Q: What surface does this minibinder cover on its target, an endonuclease/exonuclease/phosphatase family protein from the Rhizobium/Agrobacterium group?

Target: MTAATLLHHLLGHDRNLRVISANLLMHNDAEPGGFLRFLTEQQPDVLFLQETEDRWQKAIAASGLFGYQSSSNLPARDDMKVFSRLPILSEVRLSSAQAYERYPMRLVLGTENDPLILYALHPDTPRSPARWKGRNAYLDGLADAVLSEKEGAKLIVAGDWNTPPWSPYFARFFEKSGLFFARASNVPVMTRFSRRLPFRFGSMIDHIAVSGALRLASWRVGPDFGSNHIPVVADLSFN

Starting binder: MDFFERIIDKAEDEGDDDLLDILSDFFYDHAMGIEDKKLKKLIKKAFEKAKSLEEILKIIQLIQQVEESDVEKVLENYLKK

Folding the sequences together gives this model.
């Protein structure tokens, strides 16, 4: 248990868990300094990254904002990283839910007496019938993994889903898994956009989903850091 | 949906990966993945009426800005013009 976690309990804070998910775009030329300032201002407890490169990961690690990070090294197209203020007790890539050498990552954070279960995901973009079926199978297999978790578990499923909320496969995932996605606004908010087209054409494919042990306190997007995605930020409370 | 596939091919040929991803996801989820025959027919009619990439993008944007239950109404209004 970290000193920050203990401080939250001792001071009686109604401190929500703050989670950020960000696809940083492979070969992003932007300097990490702006993103580091954003992280410093937001003080997230958990950061889910997709399409991350060594220079971004090293800058974040050197910032001192997180005491823990994921360490899985798969030789696949896996481009995910998780940083955490909470201890990481275990991490596993889910081969039963993989598609096109992309694997969901399951992490157990916190303590054995009060675990927080994370699933990080980045299924492939549905650019062909085969990749579309692969994305759908990835989500279906992930829903199976979620169903195997202990009743009442604190679960967070986050990342770049490559699946918008109006997709039937988005609905199928939530119907099967019993999770809820964190969305606090009825105004459409694009999280992935075309940088070449007129203003605001894009899709909403970056999501944070939770089990019933958690509740959404707020949801918003962050600034542009040179990616074709913008970060999503969720403040969650425990029940 | 031969014309929609040609538009995806055009985005690929122009090297616009962001546009390709957005269009491909929309196509497969709404053209291939939807089993509601009335909605699928309305989407097909709307795209067949469109005469340019810009009109296709406007249809997609309209659909993305409403709840699923309202999509039929939005498409019916678009088709009235």
């Amino acid at each position: 248990m970290t000193a920050a976690t203990l401080l939250h309990h001792l001071l009686g804070h109604d401190r929500n868990l703050r989670v950020i998910s960000a696809n940083l775009l492979m070969h992003n030329d932007a300097e990490p300094g702006g993103f580091l300032r954003f992280l410093t201002e937001q003080q997230p407890d958990v950061l889910f990254l997709q399409e991350t490169e060594d220079r971004w990961q090293k800058a974040i690690a050197a910032s001192g904002l997180f005491g823990y990070q994921s360490s899985s090294n798969l030789p696949a197209r896996d481009d995910m990283k998780v940083f955490s203020r909470l201890p990481i007790l275990s991490e596993v890539r889910l081969s039963s839910a993989q598609a096109y050498e992309r694997y969901p990552m399951r992490l157990v954070l916190g303590t054995e007496n009060d675990p927080l279960i994370l699933y990080a995901l980045h299924p492939d973009t549905p650019r062909s019938p085969a990749r579309w079926k692969g994305r759908n199978a990835y989500l279906d297999g992930l829903a199976d993994a979620v169903l195997s978790e202990k009743e009442g578990a604190k679960l967070i499923v986050a990342g770049d889903w490559n699946t918008p909320p109006w997709s039937p496969y988005f609905a199928r995932f939530f119907e099967k898994s019993g999770l809820f996605f964190a969305r606090a606004s009825n105004v459409p908010v694009m999280t992935r956009f075309s940088r070449r087209l007129p203003f605001r054409f894009g899709s909403m494919i970056d999501h944070i989903a939770v089990s019933g042990a958690l509740r959404l306190a707020s949801w918003r997007v962050g600034p542009d850091f040179g990616s074709n995605h913008i970060p999503v930020v969720a403040d969650l409370s425990f029940n | 949906m031969d014309f929609f596939e040609r538009i995806i091919d055009k985005a690929e040929d122009e090297g616009d990966d962001d546009l390709l991803d957005i269009l491909s996801d929309f196509f497969y989820d709404h053209a291939m993945g939807i089993e509601d025959k009335k909605l699928k027919k309305l989407i097909k009619k709307a795209f067949e009426k469109a005469k340019s990439l810009e009109e296709i993008l406007k249809i997609i944007q309209l659909i993305q800005q409403v709840e699923e239950s309202d999509v039929e109404k939005v498409l019916e209004n678009y088709l009235k013009k």

A: Mostly loops, where arginines (R127, R192, R196) mix with aromatic side chains (W166, F201). The binder's second and fourth helices make most of the contact. Residues numbered above 100 here are the target's, and the rest are the binder's. The structures are modeled, so every effect on binding is a prediction rather than a measurement.

Q: L20, in helix 2, rests against R127. Is L20Y deleterious to binding?

A: No, it is predicted to be advantageous, and it becomes the baseline. Y20 also lies against R127, where a flat ring may suit arginine's planar charged end better than leucine does.

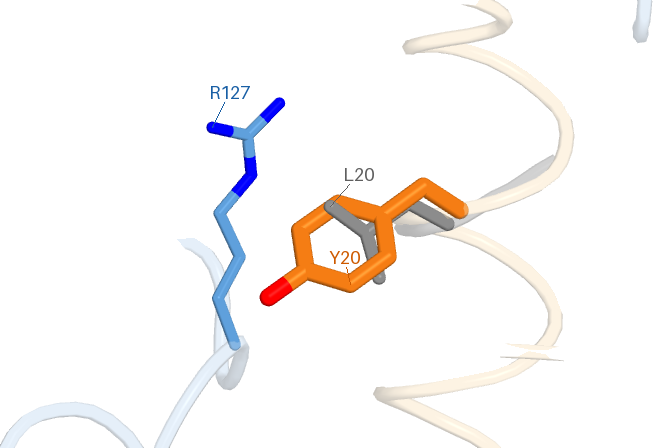
L20Y beside R127, with the old side chain gray, the new one orange and the target blue. Only one of the repeated predictions is pictured each time, with dashes for its possible hydrogen bonds; the description keeps to bonds found in a majority of the models.

Q: Q64, in helix 4, touches W166 and hydrogen-bonds to the G202 backbone. Does Q64M leave the target bound more firmly than the baseline does?

A: Yes, more firmly in the model, so it is kept. M64 contacts P164, W166 and S203. Nonpolar packing by the proline and tryptophan probably outweighs the lost hydrogen bond.

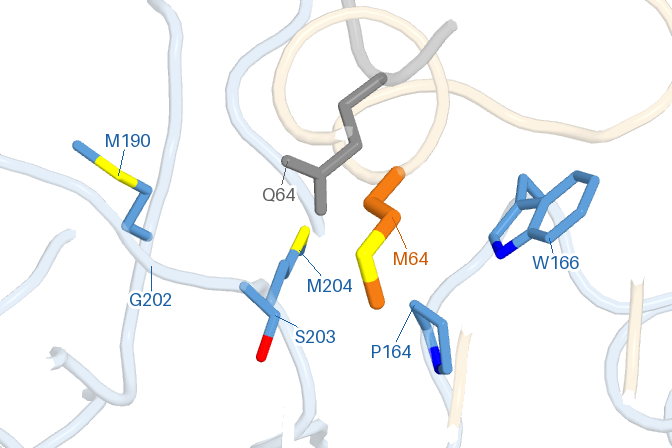
Q64M with P164, W166, G202 and S203.

Q: In helix 2, D21 touches T125 and pairs with R127, I22 meets R192, F201 and G202, and F26 meets W166. Is D21E/I22T/F26Y a help, a hindrance, or neither?

A: A large predicted hindrance, with no reliable bound arrangement emerging. Threonine may be too small and polar beside F201, but the three mutations cannot be separated.

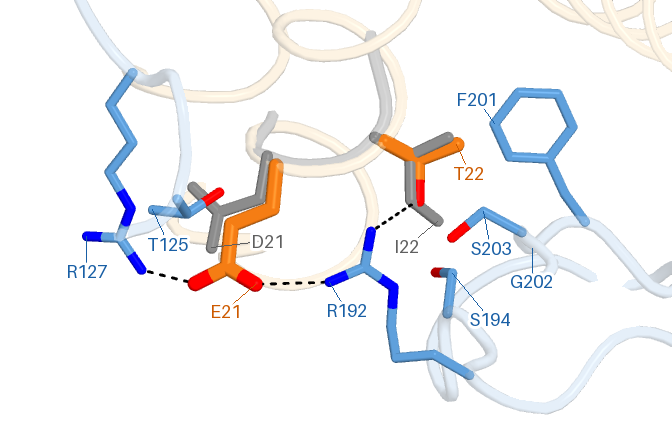
D21E and I22T with T125, R127, R192 and F201.

Q: E14 makes a backbone hydrogen bond to R196. In the loops, I34 touches W166 and P168, and V66 bonds backbone to backbone with W166. Which direction does binding move with E14R/I34F/V66R?

A: Sharply downward, as modeled. R14 only grazes the R196 loop, and F34 and R66 make no lasting contact. Losing two holds on W166 while adding positive charge against an arginine-rich surface could explain it.

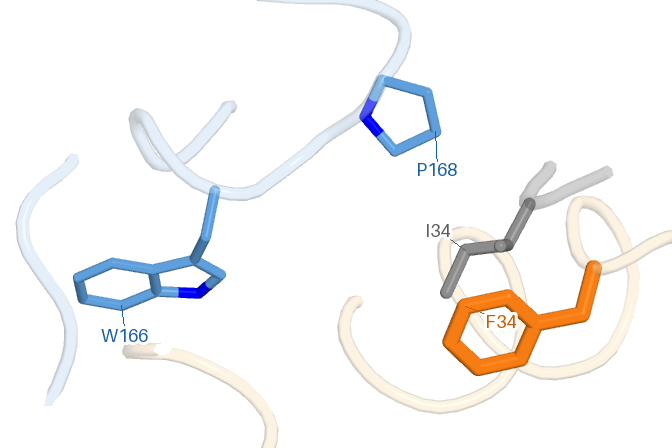
I34F with W166 and P168.

Q: E54, in helix 4, lies against F199. Is E54I deleterious?

A: No, it is predicted to be neutral, and the baseline stays. I54 touches the same ring, so the contact apparently gains little from a nonpolar side chain.

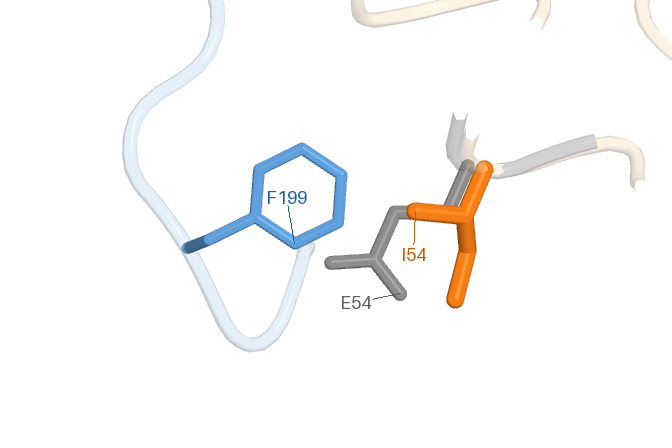
E54I beside F199.

Q: D16 hydrogen-bonds to S194 and touches R196. Y28 covers S128, P129 and W132. Q61 touches M190 and F201 and bonds to the G202 backbone. Does D16V/Y28F/Q61D bind more firmly?

A: No, far less firmly by prediction, and the model finds no convincing placement. Valine cannot supply D16's side-chain hydrogen bond, and aspartate cannot donate one as Q61 does. Either could matter, as could the lost tyrosine hydroxyl.

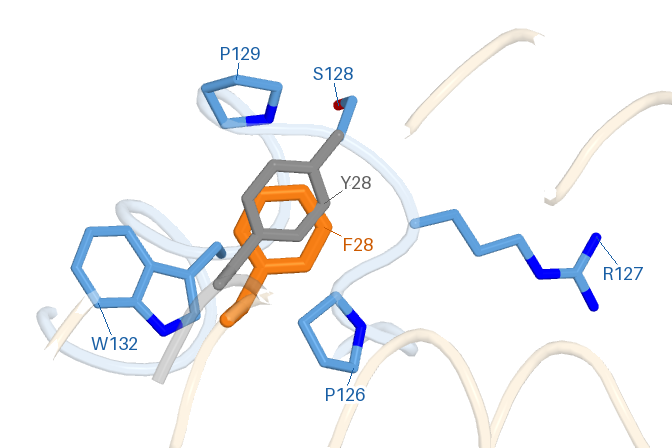
Y28F with S128, P129 and W132.

Q: D29, in helix 2, forms a salt bridge with R135, hydrogen-bonds to W132 and S167, and touches W166. What is your verdict on D29S?

A: A major hindrance, computationally. S29 keeps W132 and W166 but loses R135 and S167. The carboxylate seems to tie together partners that a short, neutral serine cannot hold at once.

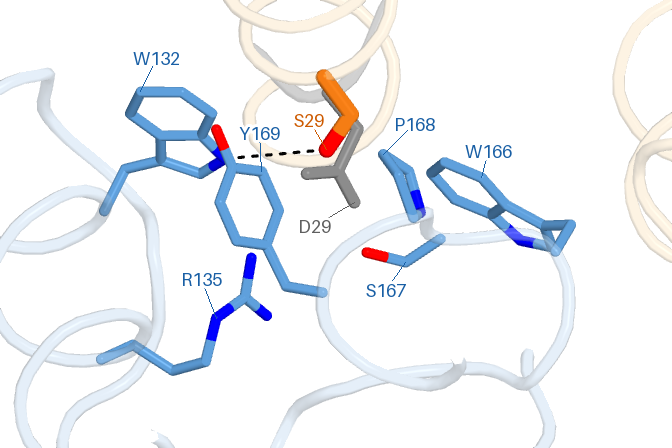
D29S with W132, R135, W166 and S167.

Q: D25 touches P126 and pairs with R135, H30 grazes W166, and L39, in helix 3, has no regular target contact. Which way does binding move with D25T/H30N/L39I?

A: Upward in the prediction, and all three enter the baseline. T25 keeps P126 but gives up the salt bridge, while N30 and I39 remain marginal and out of contact, respectively. Elsewhere, Y28 gains R127, L57 gains L197, and E35 pairs with R172. D29 may be partner enough for R135, though no single mutation can take the credit.

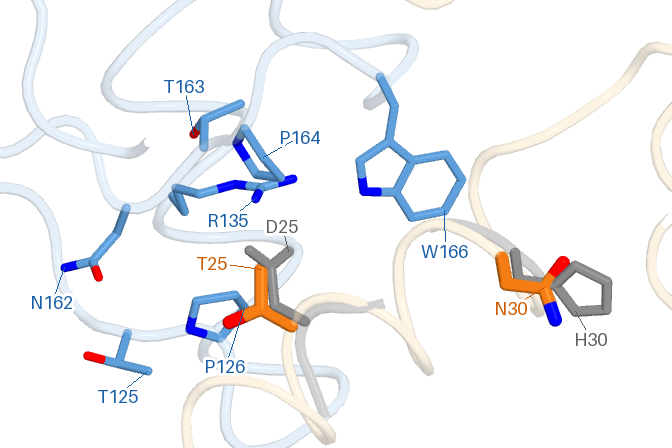
D25T and H30N with P126, R135 and W166.

Q: L23 touches F201, S24 skims P126 and R127, and Q65, in helix 4, rests on P188. Is L23V/S24A/Q65N deleterious?

A: No, the model finds it advantageous, and the set carries forward. V23 keeps F201, and A24 settles against R127. N65 touches S203 and hydrogen-bonds to the backbone of G202 and M204. Its short amide plausibly suits that exposed backbone, although its share of the gain is not isolated.

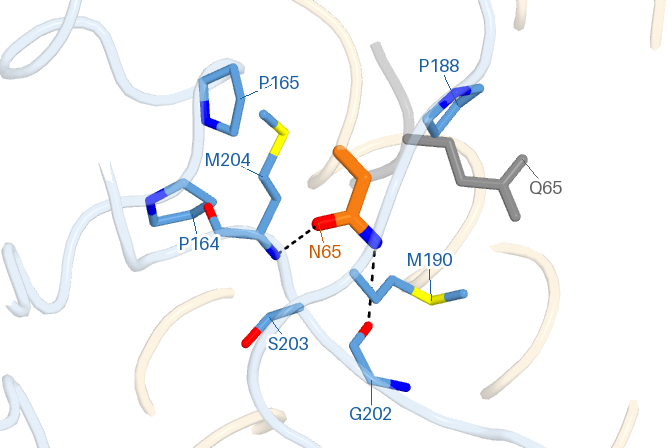
Q65N with P188, G202, S203 and M204.

Q: D9 has no regular target contact. M64 lies against P164, W166 and S203, with a backbone bond to W166. Loop residue E67 touches F181 and pairs with R183. Does D9E/M64K/E67I tighten binding?

A: No, predicted binding is much weaker. E9 stays off the target, K64 retains only S203, and I67 touches R183 without a salt bridge. A charge in a nonpolar site and a lost ion pair are both likely costs.

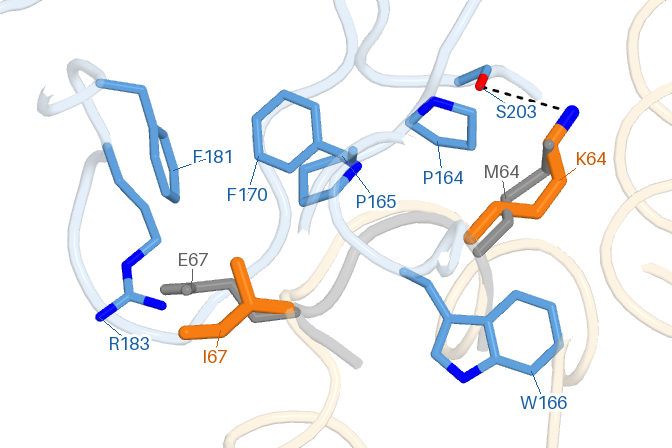
M64K and E67I with P164, W166, R183 and S203.

Q: I63 touches W166, while M64 and V66 both bond to its backbone. Would I63L/M64Q/V66T help, hinder, or do neither?

A: It is expected to hinder. L63 hardly reaches W166, and T66 keeps its backbone bond. Q64 regains the G202 hydrogen bond but loses P164 and its backbone bond to W166. This fits the earlier preference for methionine, though the other mutations may contribute.

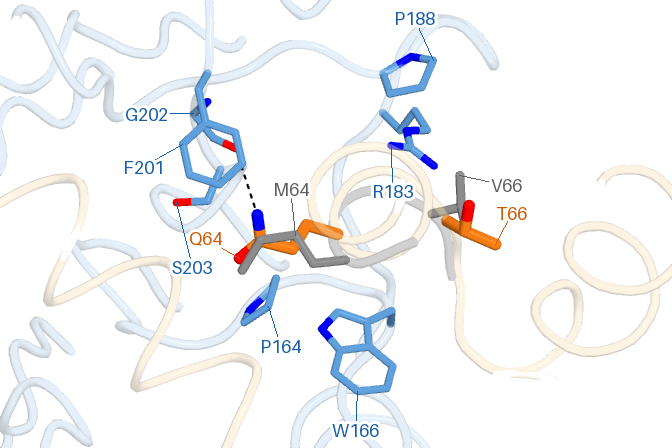
M64Q and V66T with P164, W166, G202 and S203.

Q: I22 now nestles among R192, F193, S194, F201 and G202. Where does binding go with I22Y?

A: Steeply downward, the model says. Y22 keeps only F201 and G202, and its neighbors L19 and V23 both lose F201. The ring is probably too bulky and displaces this end of helix 2.

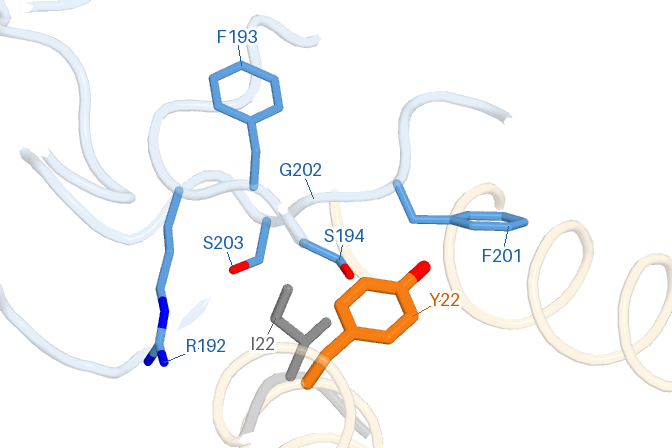
I22Y with R192, F193, S194, F201 and G202.

Q: E14 has its backbone bond to R196, D16 bonds to S194 and touches R196, and F26 meets W166. Is E14D/D16N/F26I deleterious?

A: Yes, strongly so in the prediction. D14 keeps its bond, but N16 loses S194. I26 still touches W166, yet N30 and I43 no longer do. Both the missing charge at 16 and altered packing around the tryptophan are plausible causes.

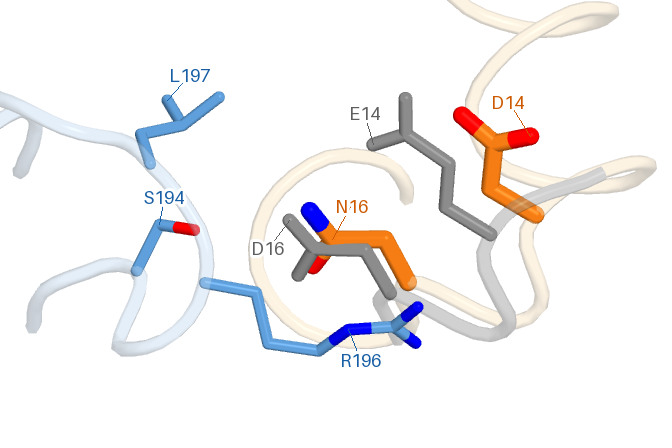
E14D and D16N with S194 and R196.

Q: D18 pairs with R192 and R195, bonds to N228, and touches F193 and S194. F26 and helix 3's I43 contact W166. Does D18N/F26I/I43V hold the target more firmly?

A: No, much less firmly, as computed. N18 makes hydrogen bonds to R192, N228 and the F193 backbone, but neither salt bridge survives. I26 keeps W166, while V43 loses it. Neutralizing D18 is a likely cost, though F26I also appears in the previous round and could contribute to both results.

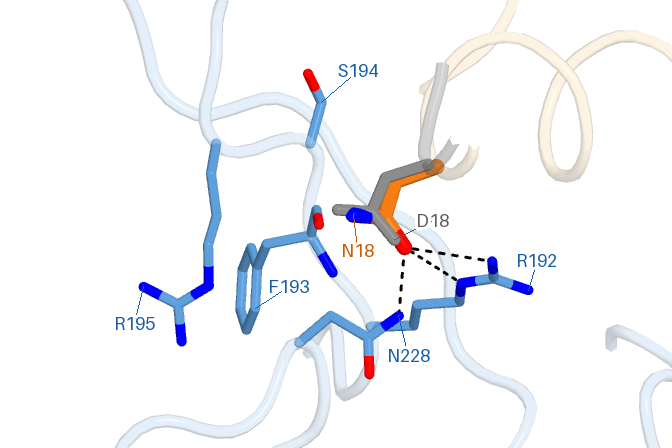
D18N with R192, F193, R195 and N228.

Q: N30, in helix 2, now touches W166. What is your verdict on N30D?

A: Neither help nor hindrance in the model, so N30 stays. The similarly shaped D30 keeps the contact, suggesting that charge matters little here.

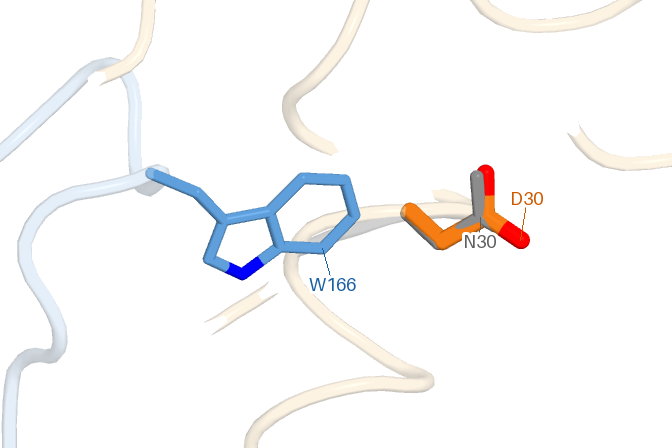
N30D beside W166.

Q: E54 touches F199, N65 bonds to the G202 and M204 backbone, and E67 meets F181 and pairs with R183. Which direction does binding take with E54S/N65L/E67R?

A: Downward, by prediction. S54 scarcely reaches F199, L65 trades its hydrogen bonds for packing on P188 and M190, and R67 puts a positive charge near R183. Repulsion and lost backbone bonds probably outweigh the added packing.

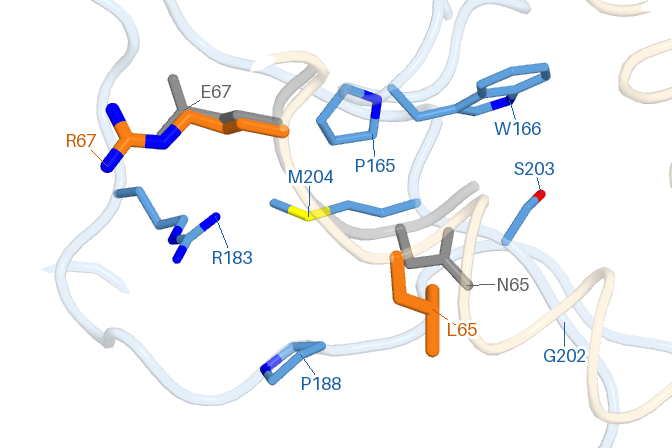
N65L and E67R with R183, P188, G202 and M204.

Q: The baseline still has E54 against F199. Is E54M deleterious?

A: No, it is computed to be neutral and is not adopted. M54 reaches L197 as well as F199, but as with isoleucine, more nonpolar surface here seems to bring little.

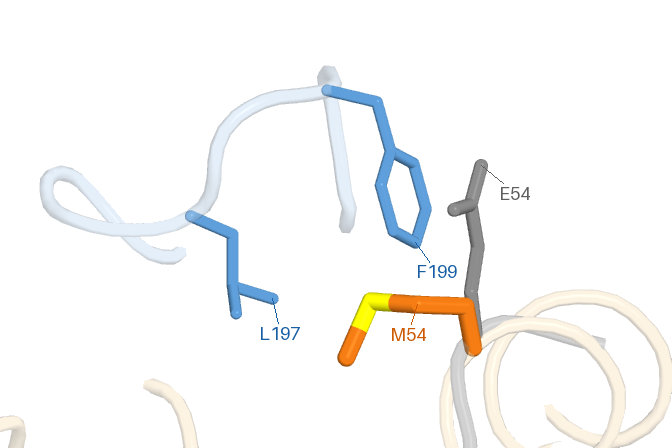
E54M with L197 and F199.

Q: T25 touches P126 and P164, Y28 spans R127, S128, P129 and W132, and N65 has its two bonds to target backbone. Does T25I/Y28D/N65M bind more firmly?

A: No, far less firmly in the model. I25 adds T125, but D28 keeps only W132. M65 lies along P188, V189 and M190 without asparagine's hydrogen bonds. Losing those bonds and the broad tyrosine contact may together explain the drop.

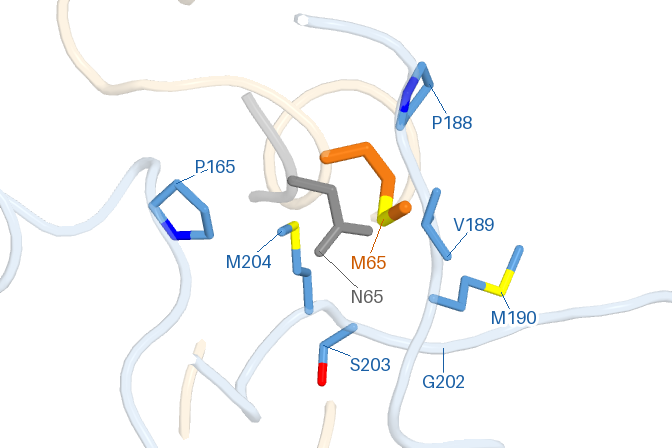
N65M with P188, M190, G202 and M204.

Q: Which design is best overall?

A: The one carrying L20Y/L23V/S24A/D25T/H30N/L39I/Q64M/Q65N. It is predicted to bind far better than the start, with a confidently modeled interface.

Its sequence: MDFFERIIDKAEDEGDDDLYDIVATFFYDNAMGIEDKKIKKLIKKAFEKAKSLEEILKIIQLIMNVEESDVEKVLENYLKK

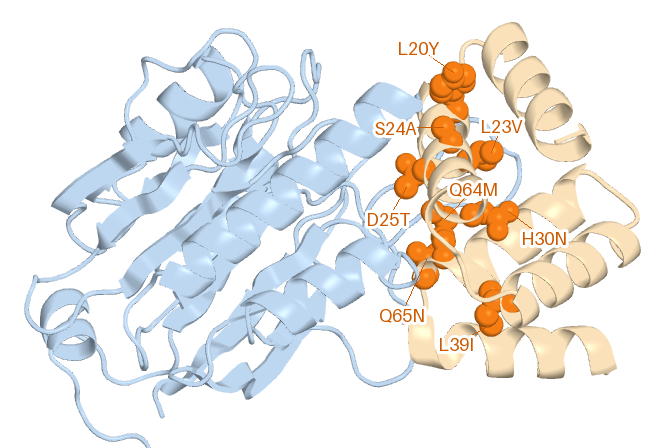
The final complex, with the target pale blue, the binder pale orange and the side chains changed from the start as orange spheres.

Q: What does this target want from a binder?

A: The predictions favor a second helix that offers acids to the target's arginines and compact nonpolar side chains to F201. The clearest evidence comes from single mutations: aspartate at 29 for R135, W132 and S167, isoleucine at 22 by F201, tyrosine at 20 against R127, and methionine at 64 against P164 and W166.

Grouped mutations suggest, less certainly, keeping acids at 16, 18, 21 and 67, tyrosine at 28, the nonpolar cluster of F26, I34, I43 and I63 around W166, and amides at 61 and 65 for the backbone around G202. Position 54 tolerates glutamate, isoleucine or methionine, and position 30 takes asparagine or aspartate.

The models argue against a bulky ring at 22 or serine at 29, and probably against positive charge at 64 or 67 and replacing N65's hydrogen bonds with nonpolar packing.